# Mutating a minibinder against TerB

The target is the tellurite resistance protein TerB from Nostoc.

Target sequence: MLQLILWHRLQPSINPTSTTTVEFTSIEQIWPDSLLVLSVIARVGHSQPDASTEDIAYAFRSGVFRLPKAGEQEKPEIPLSCNFTELKKSIERLRLATPELKQAIVDACAHTVLLDHKVTPSEGDLLRAIAMTLDCPIPPFLNPQPGVSKQKQPYPKRS

Starting binder: NHSLFIALMAALAMIQYPRLARRKGRMKEFERLEKRFEEAEEKSEEALERAAREMLRFVESIQ

Predicted structure:
Amino acid sequence: MLQLILWHRLQPSINPTSTTTVEFTSIEQIWPDSLLVLSVIARVGHSQPDASTEDIAYAFRSGVFRLPKAGEQEKPEIPLSCNFTELKKSIERLRLATPELKQAIVDACAHTVLLDHKVTPSEGDLLRAIAMTLDCPIPPFLNPQPGVSKQKQPYPKRS
Amino acid sequence: NHSLFIALMAALAMIQYPRLARRKGRMKEFERLEKRFEEAEEKSEEALERAAREMLRFVESIQ
Repeated sequence: MLQLILWHRLQPSINPTSTTTVEFTSIEQIWPDSLLVLSVIARVGHSQPDASTEDIAYAFRSGVFRLPKAGEQEKPEIPLSCNFTELKKSIERLRLATPELKQAIVDACAHTVLLDHKVTPSEGDLLRAIAMTLDCPIPPFLNPQPGVSKQKQPYPKRS
Repeated sequence: NHSLFIALMAALAMIQYPRLARRKGRMKEFERLEKRFEEAEEKSEEALERAAREMLRFVESIQ
């Protein structure tokens, strides 16, 4: 409840230009970082007291299979053990990936979180926060008001 | 787990807002809270949640 309000108030208005440098252009370069993100998202998104270890692992695998070239990559069956400090470093690297790779990460996160095709308020906030952090457009199904408000779709004609 | 959600939000805020903290002349406080978050993660989920809430409150206060 408090966290949801806090995220609506934490607008990303101050950091739009710091991520224009691209260092990573292939999924192989960021595969470990992608796995770390999905590992944490699976745990956070399915952290109810009655969530089983297998529920979390299934969520993780669902996201991993959505990543580019997943059939060609070494895929763990269970989430990686990592902490939020390690996650932060990985997300900082992912911010230097191409827009297409960033969008692929957000898509994979959505599949990890939305296993039952329902969007709870906290799942929506989680996915919005990740999309904002990667400077990705927020998927339209996550908007509180579908349409023009708060979408990350830039107004290209604002120039 | 509510604690993990809060911790994740704080981690994301620590990525998004260091430039704002520097611009507001508050980078020293930001770095202190970041270090507390890292130390708390090694102790307990309760310590991590407290450190995460402090970071989120700080980031809100400098908006």

All structures and binding outcomes here are computed predictions, and none has been measured.

## What comes of isoleucine in place of Arg23 and glutamate in place of Gln63?

The design ranks about the same. Binder position 23 loses a faint contact with TerB's Ile14, and position 63 trades packing on TerB's Leu10 for a brush with its His8. Neither old contact seems essential. Mutations carry forward only when a trial ranks higher, so the starting binder remains the working design.

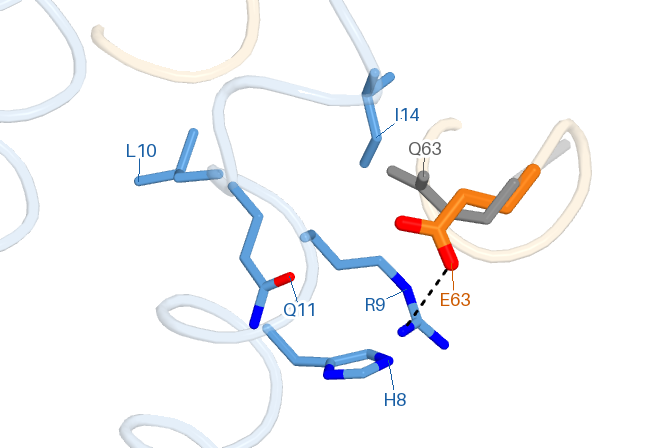
Glutamate (orange) in place of Gln63 (gray), with TerB's His8, Arg9 and Leu10 in blue. Each close-up shows one of several predicted models, with close polar atoms joined by dashes; some don't hold up in repeat predictions, and the text doesn't count them.

## How about serine in place of Asn1 and aspartate in place of Glu41?

This pair is expected to help, and both join the working design. Ser1 keeps a hydrogen bond to TerB's Ser47, though the backbone-to-backbone one goes. Asp41, like the glutamate, rests on TerB's Asn83 and Phe84 and hydrogen-bonds to its Phe84 and Thr85. A shorter acid may fit this helix start more neatly, but the contacts don't explain the gain.

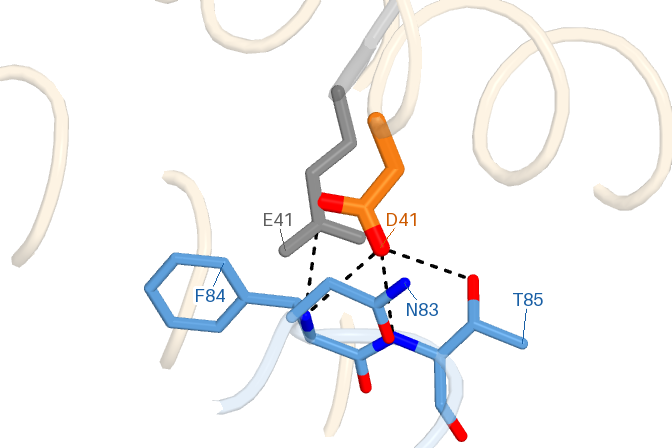
Aspartate in place of Glu41, beside TerB's Asn83, Phe84 and Thr85.

## What follows from isoleucine in place of Leu8, tyrosine in place of Ile15 and methionine in place of Arg23?

The binder is far less likely to bind, by the model. Ile8 leaves TerB's Val44 for its Val40 and Leu87. Tyr15 hydrogen-bonds to the target's Arg95 but loses its Lys88, while Met23 makes no lasting contact. The ring or the altered branching may fit poorly against TerB's helices.

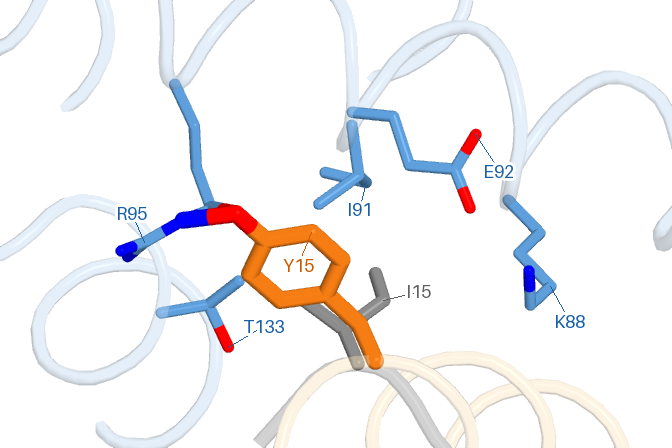
Tyrosine in place of Ile15, among TerB's Lys88, Ile91, Glu92 and Arg95.

## What about tyrosine in place of Phe5, valine in place of Ala11 and glutamate in place of Arg19?

Together they are expected to enhance affinity, and all enter the working design. Tyr5 keeps the ring's packing on TerB's Val44 and Ser122 and adds a hydrogen bond to that serine's backbone. Val11 settles against the target's Phe84 and Lys88, which alanine only grazed. Glu19 stays peripheral. The added bond and fuller packing are plausible causes, though neither is tested alone.

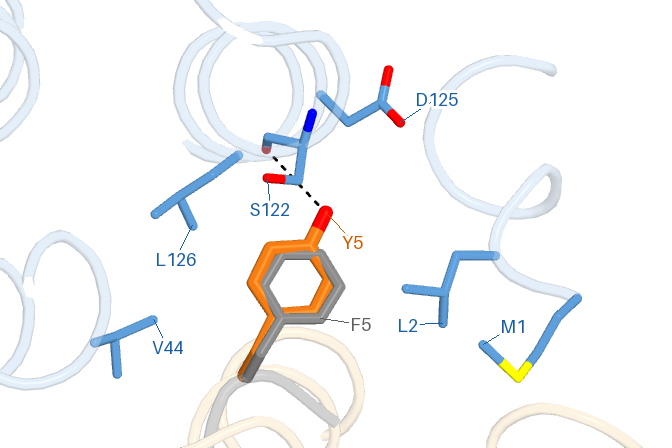
Tyrosine in place of Phe5, near TerB's Val44 and Ser122.

## How do valine in place of Phe37 and tyrosine in place of Leu56 fare?

They rank far below the working design. Val37 still meets TerB's Phe84, but has no ring to offer it. Tyr56 reaches the target's Leu6, Trp7 and Leu10, where leucine had no stable contact. Meanwhile, binder Asp41 loses its hydrogen bonds to TerB's Thr85, so disruption around the target's Phe84 may outweigh the new packing.

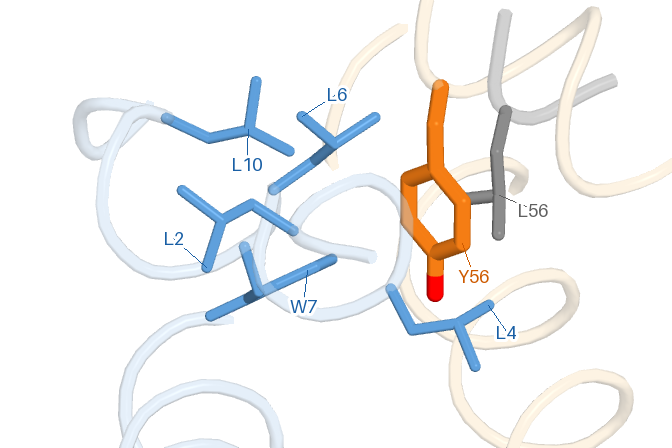
Tyrosine in place of Leu56, with TerB's Leu6, Trp7 and Leu10.

## What happens with lysine in place of Glu38, tyrosine in place of Arg57 and proline in place of Glu60?

Predicted affinity hardly moves. Binder position 38 only skims TerB's Thr85 with either charge, and position 57 stays off the target. Pro60 picks up TerB's Gln3, with no evident benefit.

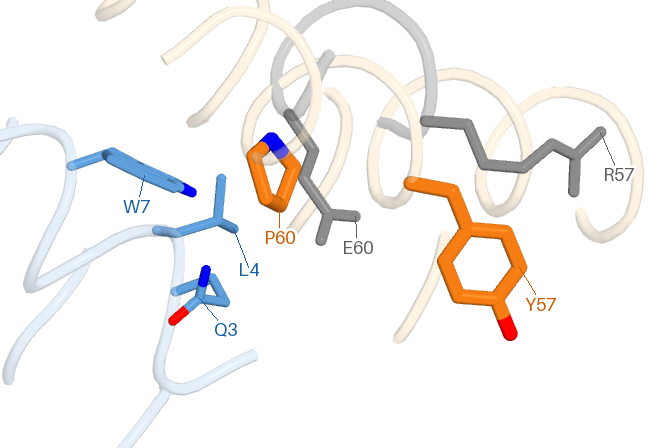
Proline in place of Glu60 and tyrosine in place of Arg57, with TerB's Gln3, Leu4 and Trp7.

## What of valine in place of Ile15 and alanine in place of both Arg53 and Val59?

The model finds binding about as likely as before. Val15 lets go of TerB's Lys88 but holds its Ile91, Glu92, Arg95 and Thr133, so a smaller branched hydrophobe seems adequate. Both alanines replace residues that had little or no contact.

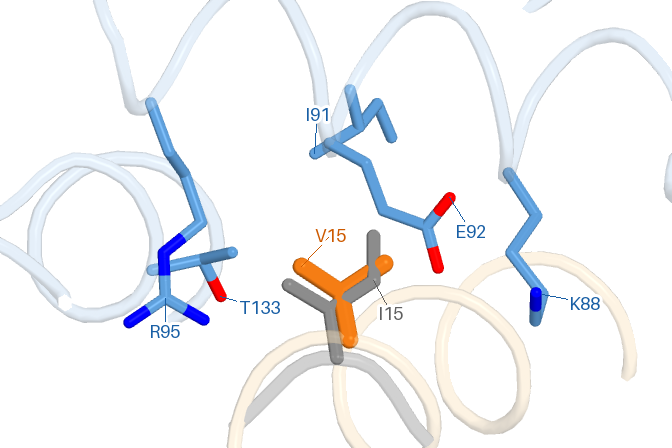
Valine in place of Ile15, among TerB's Ile91, Glu92, Arg95 and Thr133.

## Where does methionine in place of both Leu12 and Arg53, with asparagine in place of Gln16, rank?

It ranks roughly level with the working design. Met12 stays on TerB's Ala129 and Ile130 while exchanging its Thr133 for Trp7. Asn16 preserves the hydrogen bond to the target's Thr133, and Met53 just brushes its Leu2. Similar chemistry at binder positions 12 and 16 appears to do a similar job.

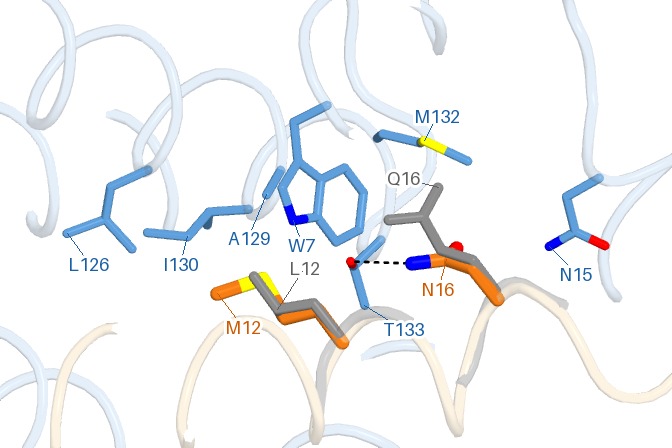
Asparagine in place of Gln16 and methionine in place of Leu12, near TerB's Trp7, Ala129 and Thr133.

## How about serine in place of Leu12, alanine in place of Arg23 and threonine in place of Glu60?

Little change in affinity is expected. Ser12 gives up TerB's Ala129 and Ile130 and hydrogen-bonds to its Thr133, while Ala23 and Thr60 sit clear. The binder shifts, and its Tyr5 loses the target's Ser122. The new bond may compensate, but the contacts leave the tie largely unexplained.

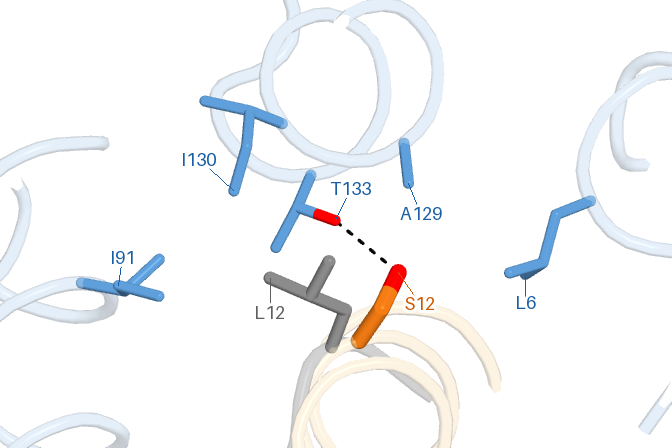
Serine in place of Leu12, with TerB's Ala129, Ile130 and Thr133.

## What do tyrosine in place of Gln16 and glutamate in place of Asp41 do?

They are expected to make little difference. Tyr16 leaves TerB's Thr133 to lie against its Trp7, Leu10 and Met132, bonding to the Leu10 backbone. Glu41 lacks aspartate's hydrogen bonds to the target's Thr85. A gain at one site could be masking a loss at the other.

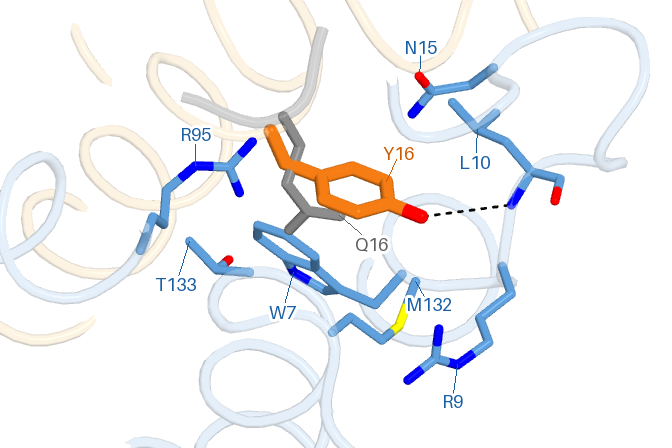
Tyrosine in place of Gln16, beside TerB's Trp7, Leu10 and Met132.

## What comes of histidine in place of Gln16, glutamine in place of Tyr17 and valine in place of Gln63?

This trial is expected to hurt. His16 drops the hydrogen bond to TerB's Thr133. Binder positions 17 and 63 both leave the target's Trp7, with Val63 moving to its Arg9, and the binder sits differently. Other trials tolerate some of these losses, so their combination may be the problem.

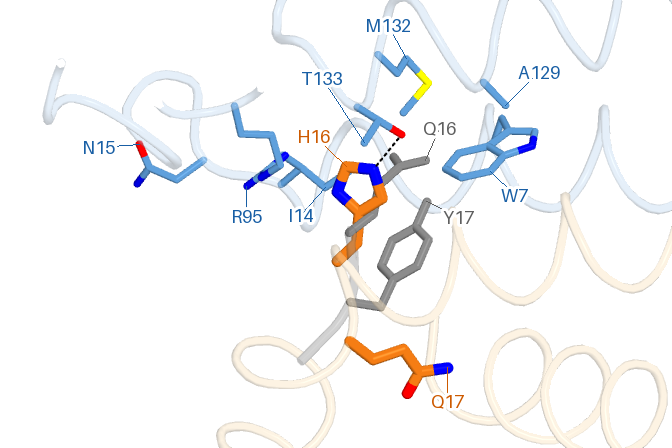
Histidine in place of Gln16 and glutamine in place of Tyr17, with TerB's Trp7, Arg95 and Thr133.

## What about methionine in place of Leu4, proline in place of Glu19 and lysine in place of Glu42?

The ranking is essentially unchanged. Met4 keeps TerB's Phe84 and extends to its Arg43 and Val44, while Pro19 and Lys42 have no lasting partners on the target. A wider reach need not make a better design.

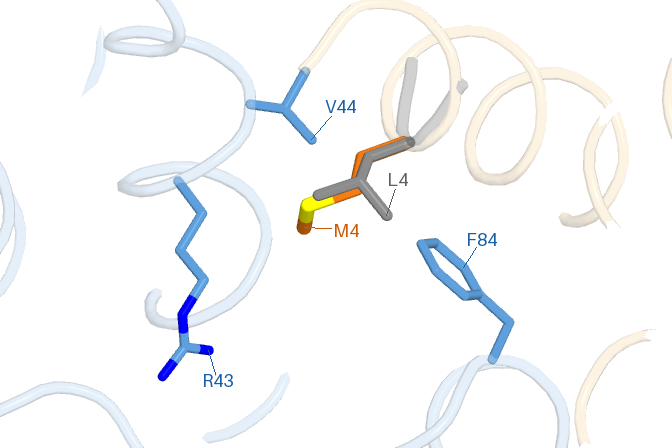
Methionine in place of Leu4, near TerB's Arg43, Val44 and Phe84.

## How do glutamine in place of Leu12, tryptophan in place of Ile15 and methionine in place of Gln16 fare?

They are expected to reduce affinity sharply. Polar Gln12 loses TerB's Ile130 but hydrogen-bonds to its Thr133, which position 16 no longer does. Trp15 loses the target's Lys88, as valine did without penalty. Since binder positions 12 and 16 accept other substitutions, tryptophan's bulk is the main suspect, though it is not isolated.

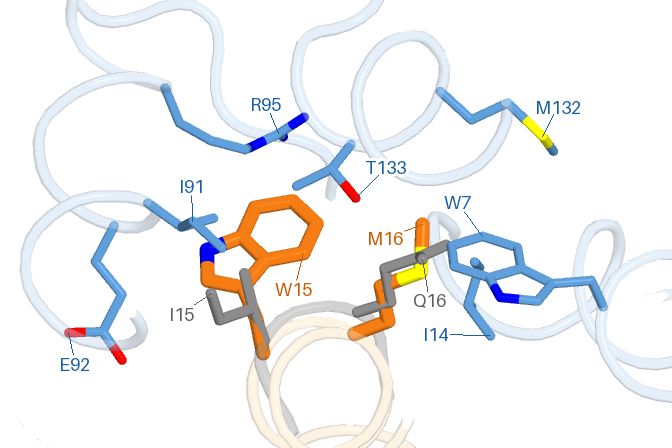
Tryptophan in place of Ile15 and methionine in place of Gln16, with TerB's Trp7, Ile91, Arg95 and Thr133.

## What follows from leucine in place of Gln16, methionine in place of Glu19 and glutamine in place of Arg23?

By the model, this binder is about equally likely to bind. Leu16 cannot hydrogen-bond through its side chain, but nestles against TerB's Trp7, Met132 and Thr133, which may make up for it. The other mutations remove only glancing contacts with the target's loop from Ser13 to Asn15.

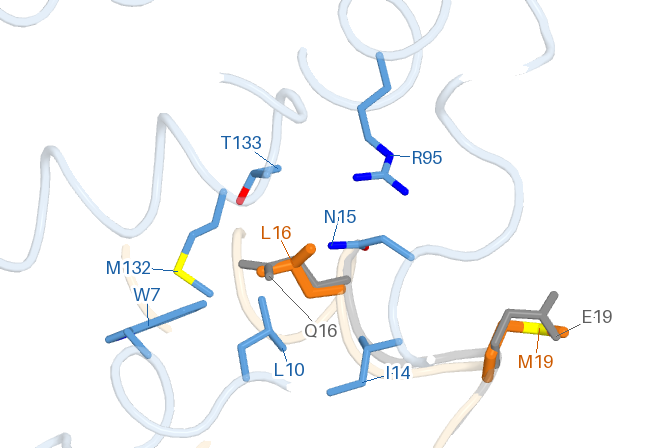
Leucine in place of Gln16 and methionine in place of Glu19, with TerB's Trp7, Met132 and Thr133.

## What happens with tyrosine in place of Ile15 and threonine in place of both Glu38 and Asp41?

The design ranks lower. Tyr15 gains hydrogen bonds to TerB's Glu92 and the backbone of its Lys88, but Thr41 forfeits those to the target's Phe84 and Thr85. Thr38 remains marginal, and the binder changes position. Either the large ring or the missing acid could be responsible.

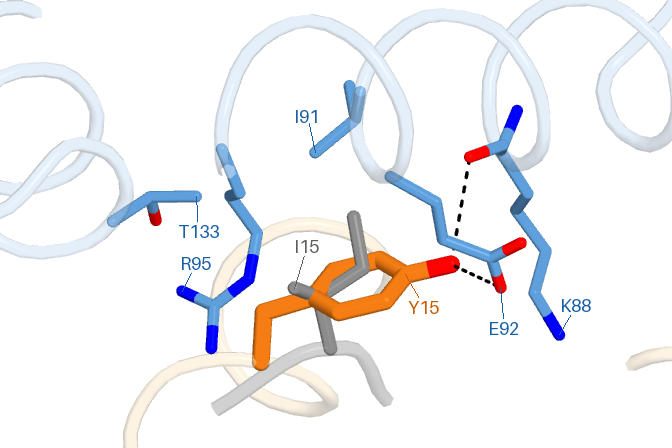
Tyrosine in place of Ile15, beside TerB's Lys88, Glu92 and Arg95.

## What do isoleucine in place of His2 and aspartate in place of Ile15 do?

They make binding less likely, according to the model. Binder position 2 has no stable target contact either way, which points toward position 15. Asp15 forms a salt bridge with TerB's Arg95 but stops packing on its Lys88 and Glu92. That bridge probably cannot repay the cost of putting a charge against the target's nonpolar Ile91.

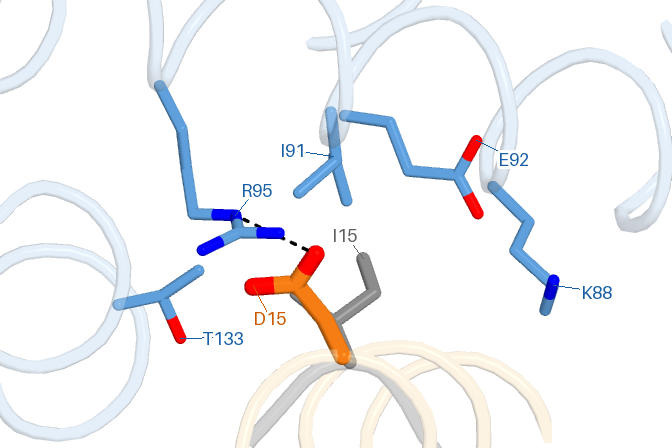
Aspartate in place of Ile15, with TerB's Ile91, Glu92 and Arg95.

## How about tryptophan in place of Ile6, phenylalanine in place of Arg53 and alanine in place of Glu60?

The expected effect is about neutral. None of the old residues holds on to the target, and of the new ones only Trp6 does, at TerB's Leu4. Packing near this end of the target seems to add little.

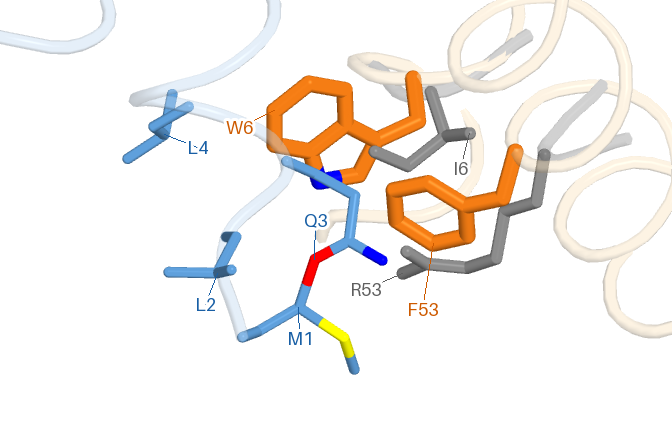
Tryptophan in place of Ile6 and phenylalanine in place of Arg53, with TerB's Met1 through Leu4.

## What of asparagine in place of Ser1 and alanine in place of Glu60?

The pair ranks on a par with the working design. Asn1 bonds to TerB's Ser47 through its backbone, as serine does, and Ala60 stays away from the target. This reversal suggests that the gain in the second trial owes more to the binder's Asp41 than to its Ser1.

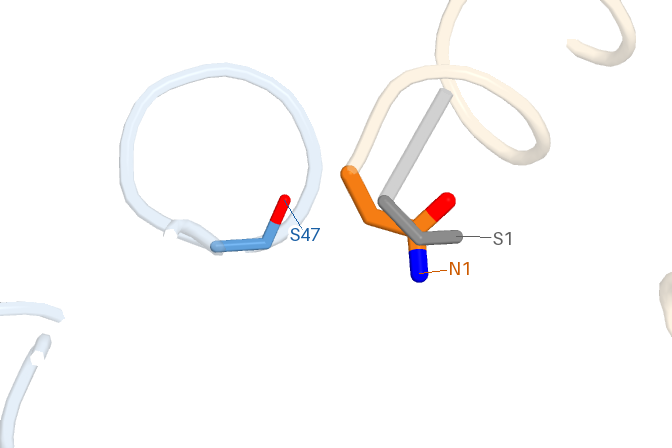
Asparagine in place of Ser1, beside TerB's Ser47.

## The final design

The best design has serine in place of Asn1, tyrosine in place of Phe5, valine in place of Ala11, glutamate in place of Arg19 and aspartate in place of Glu41. It ranks far higher than the start, and its interface is predicted with confidence.

Final binder: SHSLYIALMAVLAMIQYPELARRKGRMKEFERLEKRFEEADEKSEEALERAAREMLRFVESIQ

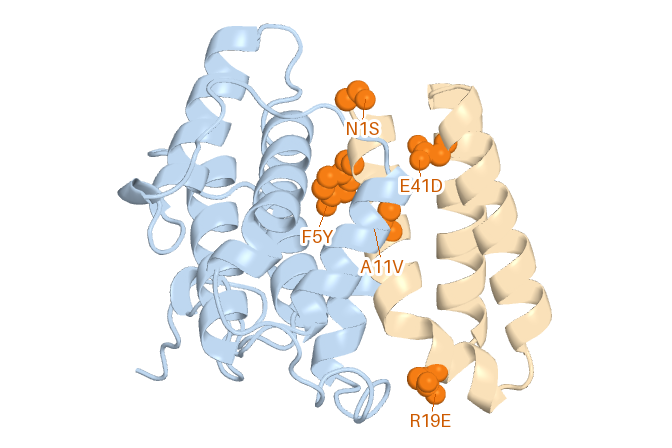
The final complex, with TerB pale blue, the binder pale orange and the mutated side chains as orange spheres.

## What TerB wants from a binder

The predictions favor a largely hydrophobic face on the binder's first helix, where Leu8, Met9 and Leu12 cover TerB's Val44, Leu126, Ala129 and Ile130. The binder's Leu4, Ala7, Val11, Phe37 and Leu48 surround the target's Phe84. Polar links complete the interface: binder Asp41 to TerB's Phe84 and Thr85, binder Tyr5 to its Ser122, and binder Glu34 to its Lys88. Tyr5 and Val11 arrive together, so their separate worth is unknown.

At binder position 15, the predictions favor a compact, branched hydrophobe, isoleucine or valine. Every trial with an aromatic ring or an acid there ranks lower, even with new polar bonds, although each includes other mutations. With the same caveat, the predictions argue against shrinking the binder's Phe37, removing its acid at position 41, or giving up TerB's Trp7 and the Thr133 bond together. Binder positions 12 and 16 are more forgiving, and added contacts near the target's N-terminus bring no clear predicted gain.